A tryptophan sits at one end of the binding site on this target, the bacterial CRISPR-associated endonuclease Cas2. From there the site runs along a helical face that mixes hydrophobic and charged side chains. The binder was a helical miniprotein of 86 residues.

Target sequence: MYAIAYDLNTDAAERHGAWAKIARVLESHGFCRQQGSVFYGDENTSAMTCARAVLELYDKYPWFWEVVRDMRMLRISEQDDLLAIVPNRLRLDQQDAA

Starting design: NASSKSKKKKRKEVEEKLKEFKDYLLKFDSDDDLEKLLRLAEKLLEAIERANDEDNKMYRIFKVLLKAIIPEVKQMIAERKRRAAQ

Backbone model:
């Protein structure tokens, strides 16, 4: 699984409406926004998925390289939702027999 | 000068290989020719490395992406061949 995280020049991004436009392209490639400018794929995303998204941004928006201050591709082999992991001893609905 | 002329030639080669790779990858379906994809990715990476322009943001980004893609495509090719042999 992969994620894309980026940082934009604020003034340039506002002039081009870049925040929404970049997000829309990333979402069209199966990425979901998690935290600000951090977009996570799913277990089917690959480096090729990331490349397709970046190439579309490059092709579609001439301003893209001027607006992007930093962009990172994060290779994530595994992640856990810490709030979804609840030990059985803490799940009171499973103690009903008492 | 010869250095400037060589730099322009390498930049043009990168642009040519990038266009080929981009046009193929943006229309690529999971059943398309993976060996062609691999060849185009490798040729683009080679062109970027020959250009050796560390100050070029686009080259740095594509170099990282290509170095990540190539092993993945090789694995996909090997898997597809393994399934075809069954």
């Amino acid at each position: 699984m992969y994620a894309i995280a980026y940082d934009l020049n604020t003034d340039a991004a506002e002039r081009h409406g870049a925040w929404a436009k970049i997000a829309r392209v990333l979402e069209s490639h199966g990425f979901c926004r998690q935290q600000g400018s951090v977009f996570y794929g799913d277990e089917n995303t690959s480096a090729m998925t990331c490349a397709r998204a970046v190439l579309e941004l490059y092709d579609k928006y001439p301003w893209f390289w001027e607006v992007v201050r930093d962009m990172r591709m994060l290779r994530i082999s595994e992640q856990d939702d810490l709030l979804a992991i609840v030990p059985n001893r803490l799940r009171l609905d499973q103690q009903d027999a008492a | 000068n010869a250095s400037s002329k060589s730099k322009k030639k390498k930049r043009k080669e990168v642009e040519e290989k990038l266009k080929e790779f981009k046009d193929y990858l943006l229309k690529f379906d999971s059943d398309d020719d993976l060996e062609k994809l691999l060849r185009l990715a490798e040729k683009l990476l080679e062109a970027i490395e020959r250009a050796n322009d560390e100050d070029n943001k686009m080259y740095r980004i594509f170099k990282v992406l290509l170095k990540a893609i190539i092993p993945e495509v090789k694995q996909m090719i090997a898997e597809r061949k393994r399934r075809a042999a069954q």

At the start, the binder's first helix lay across target Met48, Arg52, Leu55, Tyr58 and Asp59, while its third helix ran from target Trp65 to Ala47 and Tyr2. Each candidate was built on the incumbent, the best design up to that point, and compared with it. All structures and effects described here were computed, with each outcome resting on a model's assessment of the interface and none on measurement.

## Candidate 1: K57Y

K57Y ranked worse than the starting design. Binder Lys57, in the third helix, had hydrogen-bonded to the backbone of target Trp65 and Val68. The tyrosine leaned against Trp65 but gave up those bonds. A flexible amine suits exposed backbone carbonyls, and the ring contact was apparently poor compensation.

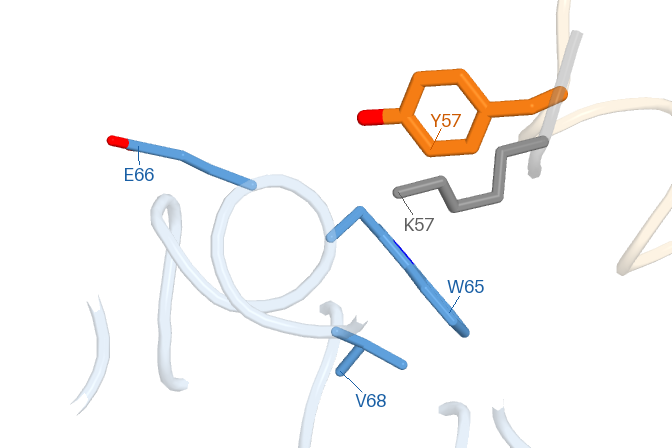
K57Y near target Trp65, Glu66 and Val68, with the old side chain in gray, the new one in orange and the target's residues in blue. Each close-up shows one of several predicted models, with close polar atoms joined by dashes; only those that persist from model to model count as bonds in the text.

## Candidate 2: I61M

I61M was predicted to be beneficial and became the incumbent. One turn further along the third helix, binder Ile61 had rested on target Trp65. Methionine kept that contact and also reached target Val54, probably because it is longer and more flexible. This seems to have outweighed a lost contact between binder Ile69 and target Ala51.

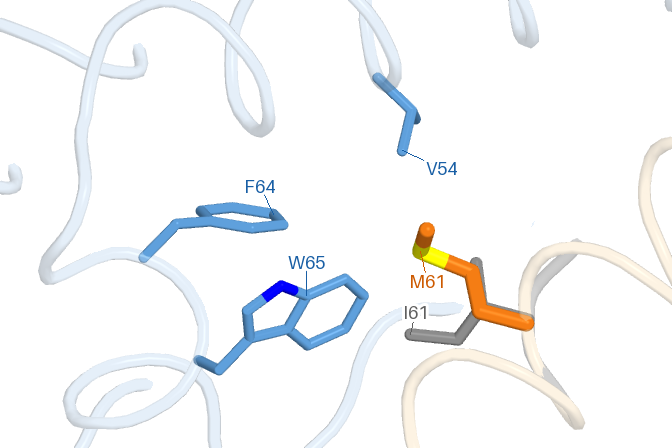
I61M with target Val54, Phe64 and Trp65.

## Candidate 3: L18E + K22E + I69S

L18E + K22E + I69S came out behind in the prediction. In the binder's first helix, Glu18 only grazed target Tyr58, where leucine had made proper contact, and Glu22 replaced a salt bridge to target Asp59 with a pairing of like charges. Binder Ser69 stayed against target Ala47 and Met48 and hydrogen-bonded to their backbone, but binder Lys57 lost its backbone bonds. Charge repulsion is a plausible culprit, though the edits could not be separated.

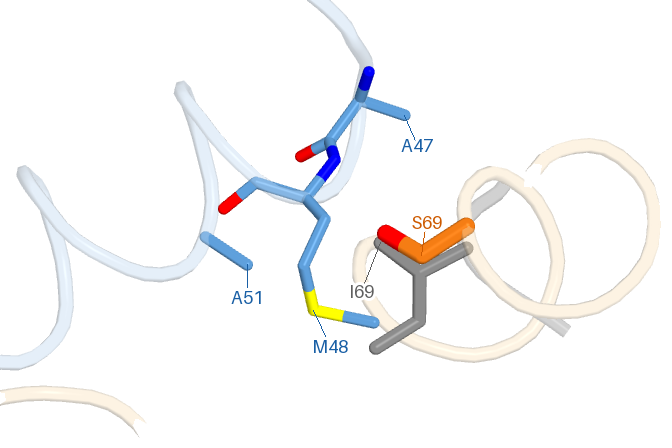
I69S with target Ala47, Met48 and Ala51.

## Candidate 4: K22H

On its own, K22H was predicted to be deleterious. Histidine still touched target Leu55 and Asp59, as binder Lys22 had, but the salt bridge to Asp59 was gone. Since histidine is shorter and mostly uncharged at neutral pH, the result suggests that the positive charge mattered here.

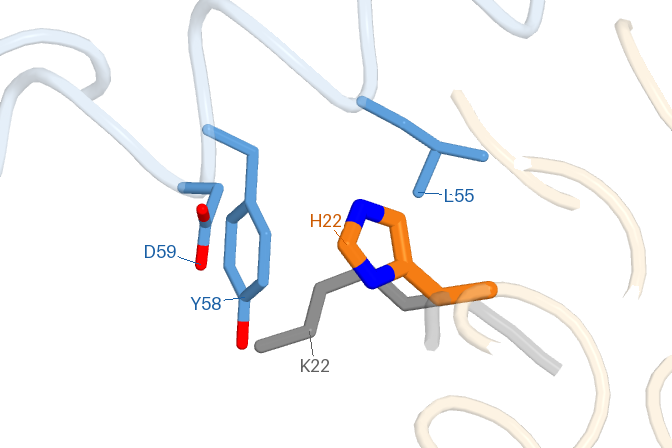
K22H with target Leu55, Tyr58 and Asp59.

## Candidate 5: F21Q

F21Q ranked about level with the incumbent and was not kept. Binder Phe21, in the first helix, had lain against target Leu55, whereas glutamine found no lasting partner. Other binder side chains also covered Leu55, which may explain why the ring was dispensable.

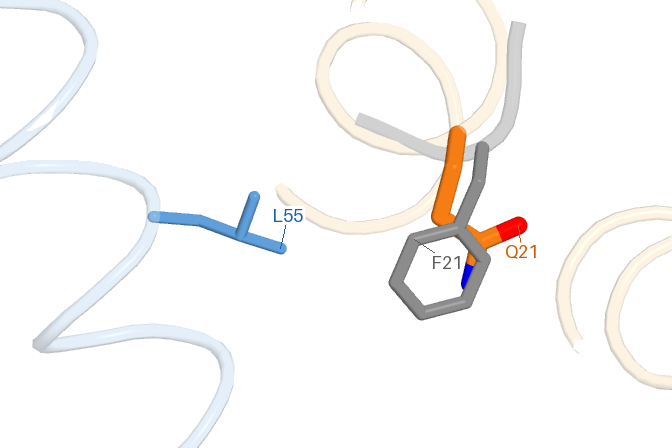
F21Q with target Leu55.

## Candidate 6: F28Y + K57E + L65V

The combination F28Y + K57E + L65V ranked far worse. In the loop after the binder's first helix, Tyr28 kept the main-chain hydrogen bond to target Arg52 and added some packing there. Binder Glu57, unable to donate to carbonyls, lost the lysine's bonds to the backbone of target Trp65 and Val68. Shortening binder Leu65 to valine preserved contact with target Ala51 and Met73 but let go of Val54. Either loss could have contributed, and the first echoed K57Y.

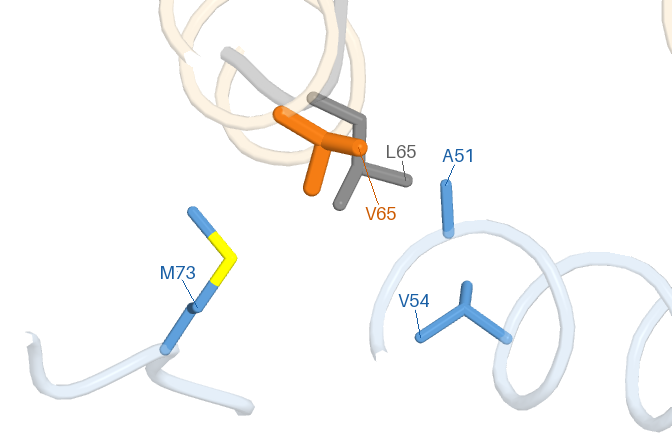
L65V with target Ala51, Val54 and Met73.

## Candidate 7: L25S

The prediction for L25S was neutral, so the incumbent stayed. Binder Leu25, in the first helix, had nestled among target Met48, Arg52 and Leu55. Serine shed all that packing but retained the hydrogen bond from its own backbone to Arg52, which needs no particular side chain. The leucine apparently contributed less than its contacts implied.

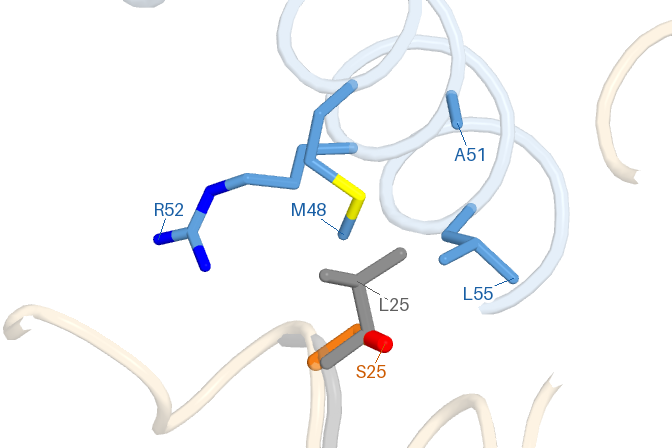
L25S with target Met48, Ala51, Arg52 and Leu55.

## Candidate 8: I69W

I69W fell far behind in the prediction. Binder Ile69, in the third helix, had fitted against target Ala47 and Met48, and tryptophan touched only Ala47. On either side, binder Met61 lost target Val54 and binder Glu72 lost a hydrogen bond to the backbone of target Met48. The indole was probably too bulky for a spot where the helices approach closely.

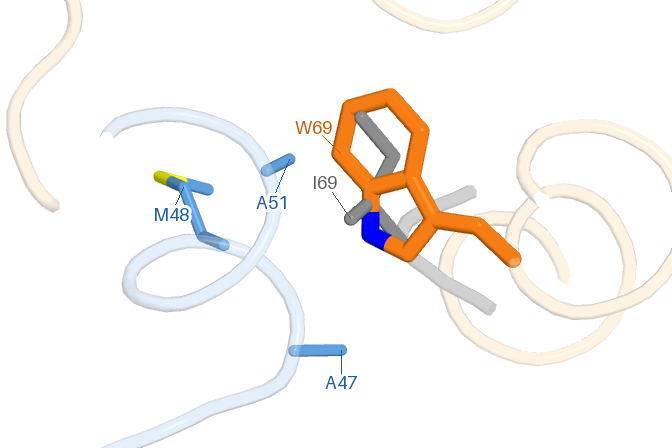
I69W with target Ala47, Met48 and Ala51.

## Candidate 9: A68S

A68S ranked worse. Binder Ala68 had only brushed target Ala47 and Met73, and serine brushed Met73 alone. Such faint contacts do not explain the outcome, although serine's lower helix propensity may have played a part.

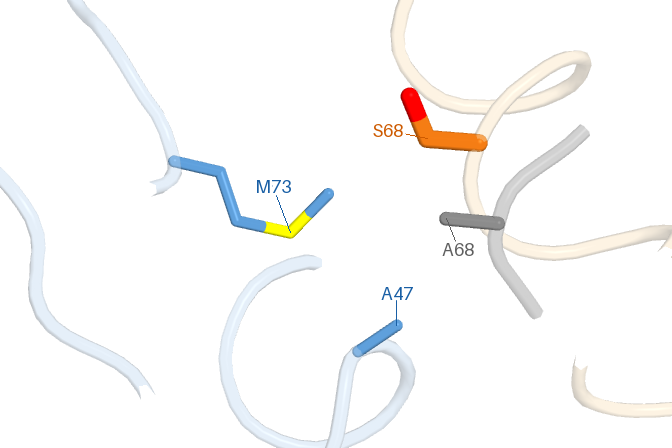
A68S with target Ala47 and Met73.

## Candidate 10: N1H + L25S + M61T

N1H + L25S + M61T came out ahead in the prediction, and all three edits were carried forward. The binder's first residue stayed clear of the target before and after. Binder Ser25 again kept only its backbone bond to target Arg52, and binder Thr61 touched target Trp65 without reaching Val54.

The striking change was around target Arg52, which lost its bond to the backbone of binder Phe28 but gained a hydrogen bond from binder Ser30 and a salt bridge with Asp31 in the same loop. Binder Phe21 also picked up target Met48. This rearrangement may underlie the gain, but no single edit can be credited, and L25S alone had been neutral.

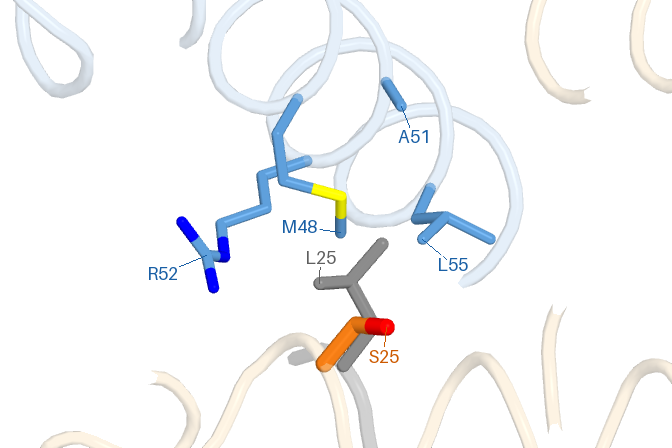
L25S with target Met48, Ala51, Arg52 and Leu55.

## Candidate 11: T61I

T61I, which restored the starting residue, was predicted to be strongly deleterious. Isoleucine met target Trp65 just as threonine had, yet target Arg52 lost its contacts with binder Leu26, Ser30 and Asp31. Isoleucine had now trailed both methionine and threonine, in different backgrounds, so size alone was no guide. Its shape may have altered how the binder seated, but the local contacts do not show how.

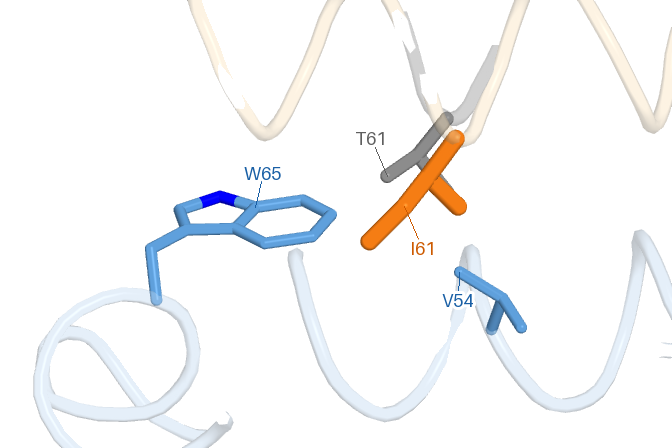
T61I with target Val54 and Trp65.

## Candidate 12: L26Y

With L26Y, the design ranked far worse. Binder Leu26, at the end of the first helix, had sat against target Arg52, Leu55 and Glu56, while tyrosine held on to none of them. The links from binder Ser30 and Asp31 to Arg52 also disappeared. Leucine can nest against the aliphatic stems of charged residues, and the long, rigid ring presumably did not fit that space.

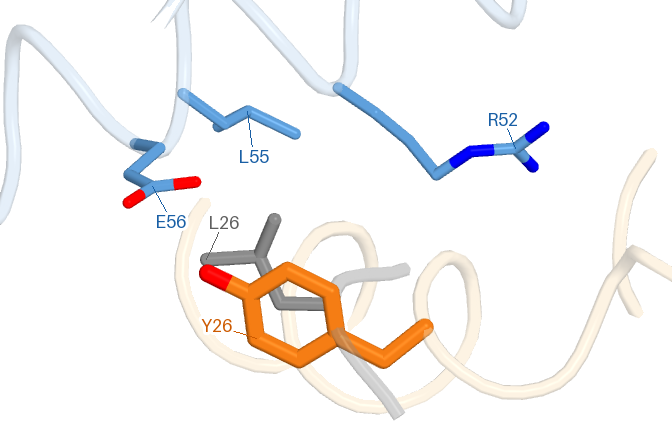
L26Y with target Arg52, Leu55 and Glu56.

## Candidate 13: E42Q

E42Q was predicted to be neutral and was not adopted. Binder position 42, in the second helix, did not engage the target as either glutamate or glutamine, so removing its charge had little to act on.

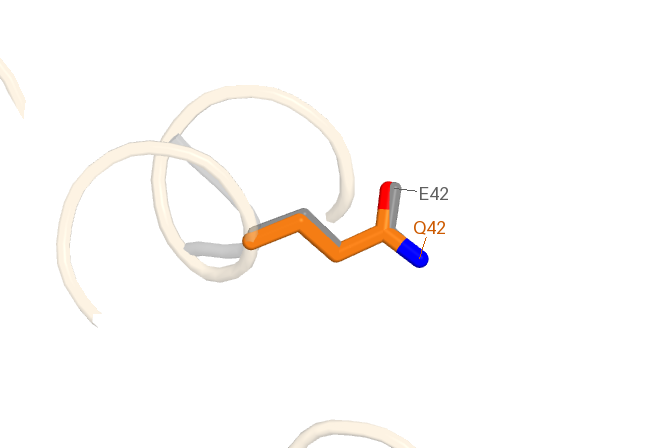
E42Q, with no target residue near enough to be drawn.

## Candidate 14: I69V

I69V ranked better and took over as the incumbent. In the current background, binder Ile69 had touched target Ala47, Met48 and Ala51. Valine, smaller by one carbon, kept Ala47 and Met48 and released Ala51. Taken with the tryptophan result, this suggests a tight spot where a compact hydrophobic side chain lets the helix settle more comfortably.

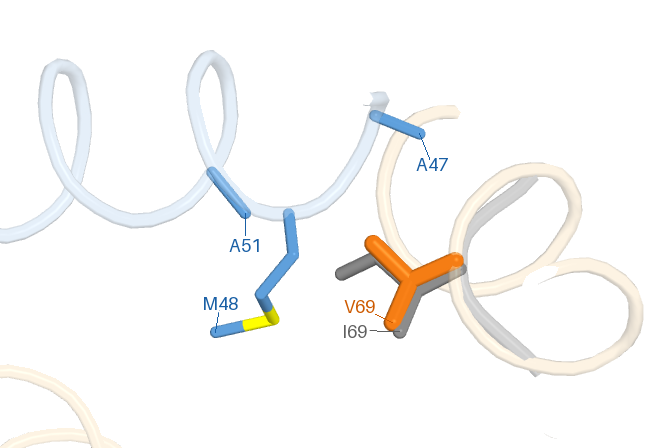
I69V with target Ala47, Met48 and Ala51.

## Candidate 15: K22S + S25A + L26Y

Together, K22S + S25A + L26Y were predicted to be deleterious. Binder Ser22 was too short to keep the lysine's salt bridge to target Asp59 or its contact with Tyr58. Binder Ala25 preserved the backbone bond to target Arg52, but Tyr26 only skimmed the surface leucine had occupied, and binder Ser30 and Asp31 came away from Arg52. The losses resembled those from earlier single edits at 22 and 26, though their shares here are unknown.

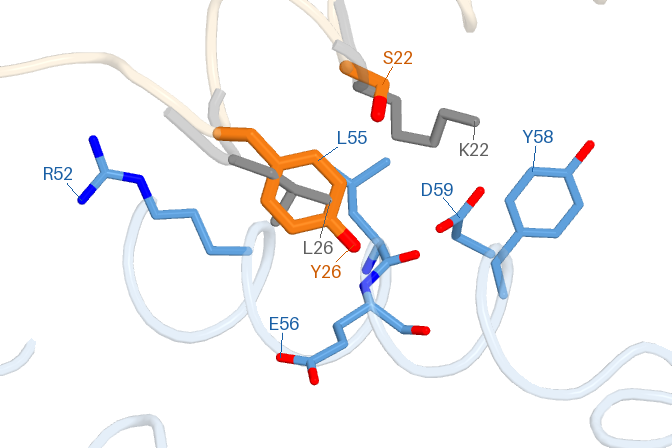
L26Y and K22S with target Arg52, Leu55, Glu56, Tyr58 and Asp59.

## Candidate 16: L65F

L65F came out far behind in the prediction. Phenylalanine touched the same target residues as binder Leu65, namely Cys50, Ala51, Val54 and Met73. However, nearby binder Phe62 lost target Val54, and binder Ser30 and Asp31 lost target Arg52. The pocket was probably already filled by leucine, so that a ring could enter only by shifting the binder.

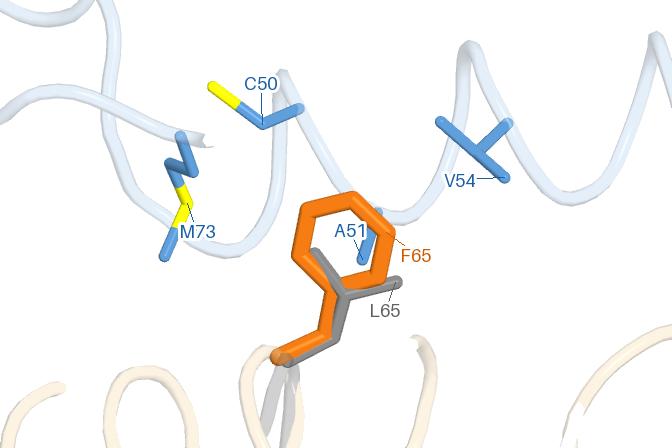
L65F with target Cys50, Ala51, Val54 and Met73.

## Candidate 17: L18F

L18F ranked worse, leaving the incumbent in place. Binder Leu18 had touched target Tyr58, and phenylalanine extended that to Leu55. In exchange, binder Lys22 lost Tyr58, and binder Ser30 and Asp31 again parted from target Arg52. The larger ring may have nudged the first helix, costing more than it added.

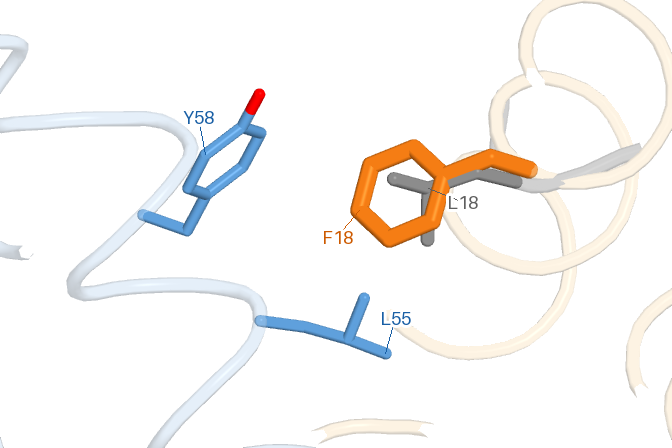
L18F with target Leu55 and Tyr58.

## The resulting design

The best design overall was candidate 14, which carried N1H + L25S + I61T + I69V relative to the start. It ranked far better than the starting design, and its interface was predicted with confidence.

Final sequence: HASSKSKKKKRKEVEEKLKEFKDYSLKFDSDDDLEKLLRLAEKLLEAIERANDEDNKMYRTFKVLLKAVIPEVKQMIAERKRRAAQ

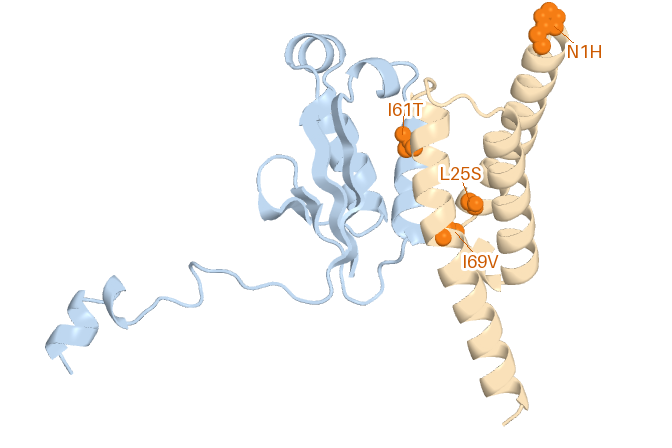
The whole final complex, with the target in pale blue, the binder in pale orange and the side chains that differ from the start as orange spheres.

## What this target wants

The predictions favor a closely fitted third helix with modest side chains: leucine at binder 65 in the pocket formed by target Cys50, Ala51, Val54 and Met73, valine at 69 against target Ala47 and Met48, and alanine at 68. Beside target Trp65, they prefer threonine or methionine to isoleucine at binder 61. Binder Met58 and Phe62 also covered that tryptophan, and Glu72 hydrogen-bonded to target Tyr2 and the Ala47 backbone, but these were never varied.

Around this core, the predictions favor matched polar partners: lysine at binder 22 for target Asp59, and lysine at 57 for the backbone of target Trp65 and Val68. Target Arg52 appears well served by binder Leu26, the backbone at 25, and Ser30 and Asp31, whose links to it vanished in several candidates that ranked worse. Leucine is preferred at binder 18, against target Tyr58, while positions 21, 25 and 42 tolerated polar replacements.

The predictions argue against removing either lysine's positive charge and against aromatic bulk at binder 18, 26, 65 or 69. On this surface, a larger side chain repeatedly cost contacts elsewhere, even when it kept its own.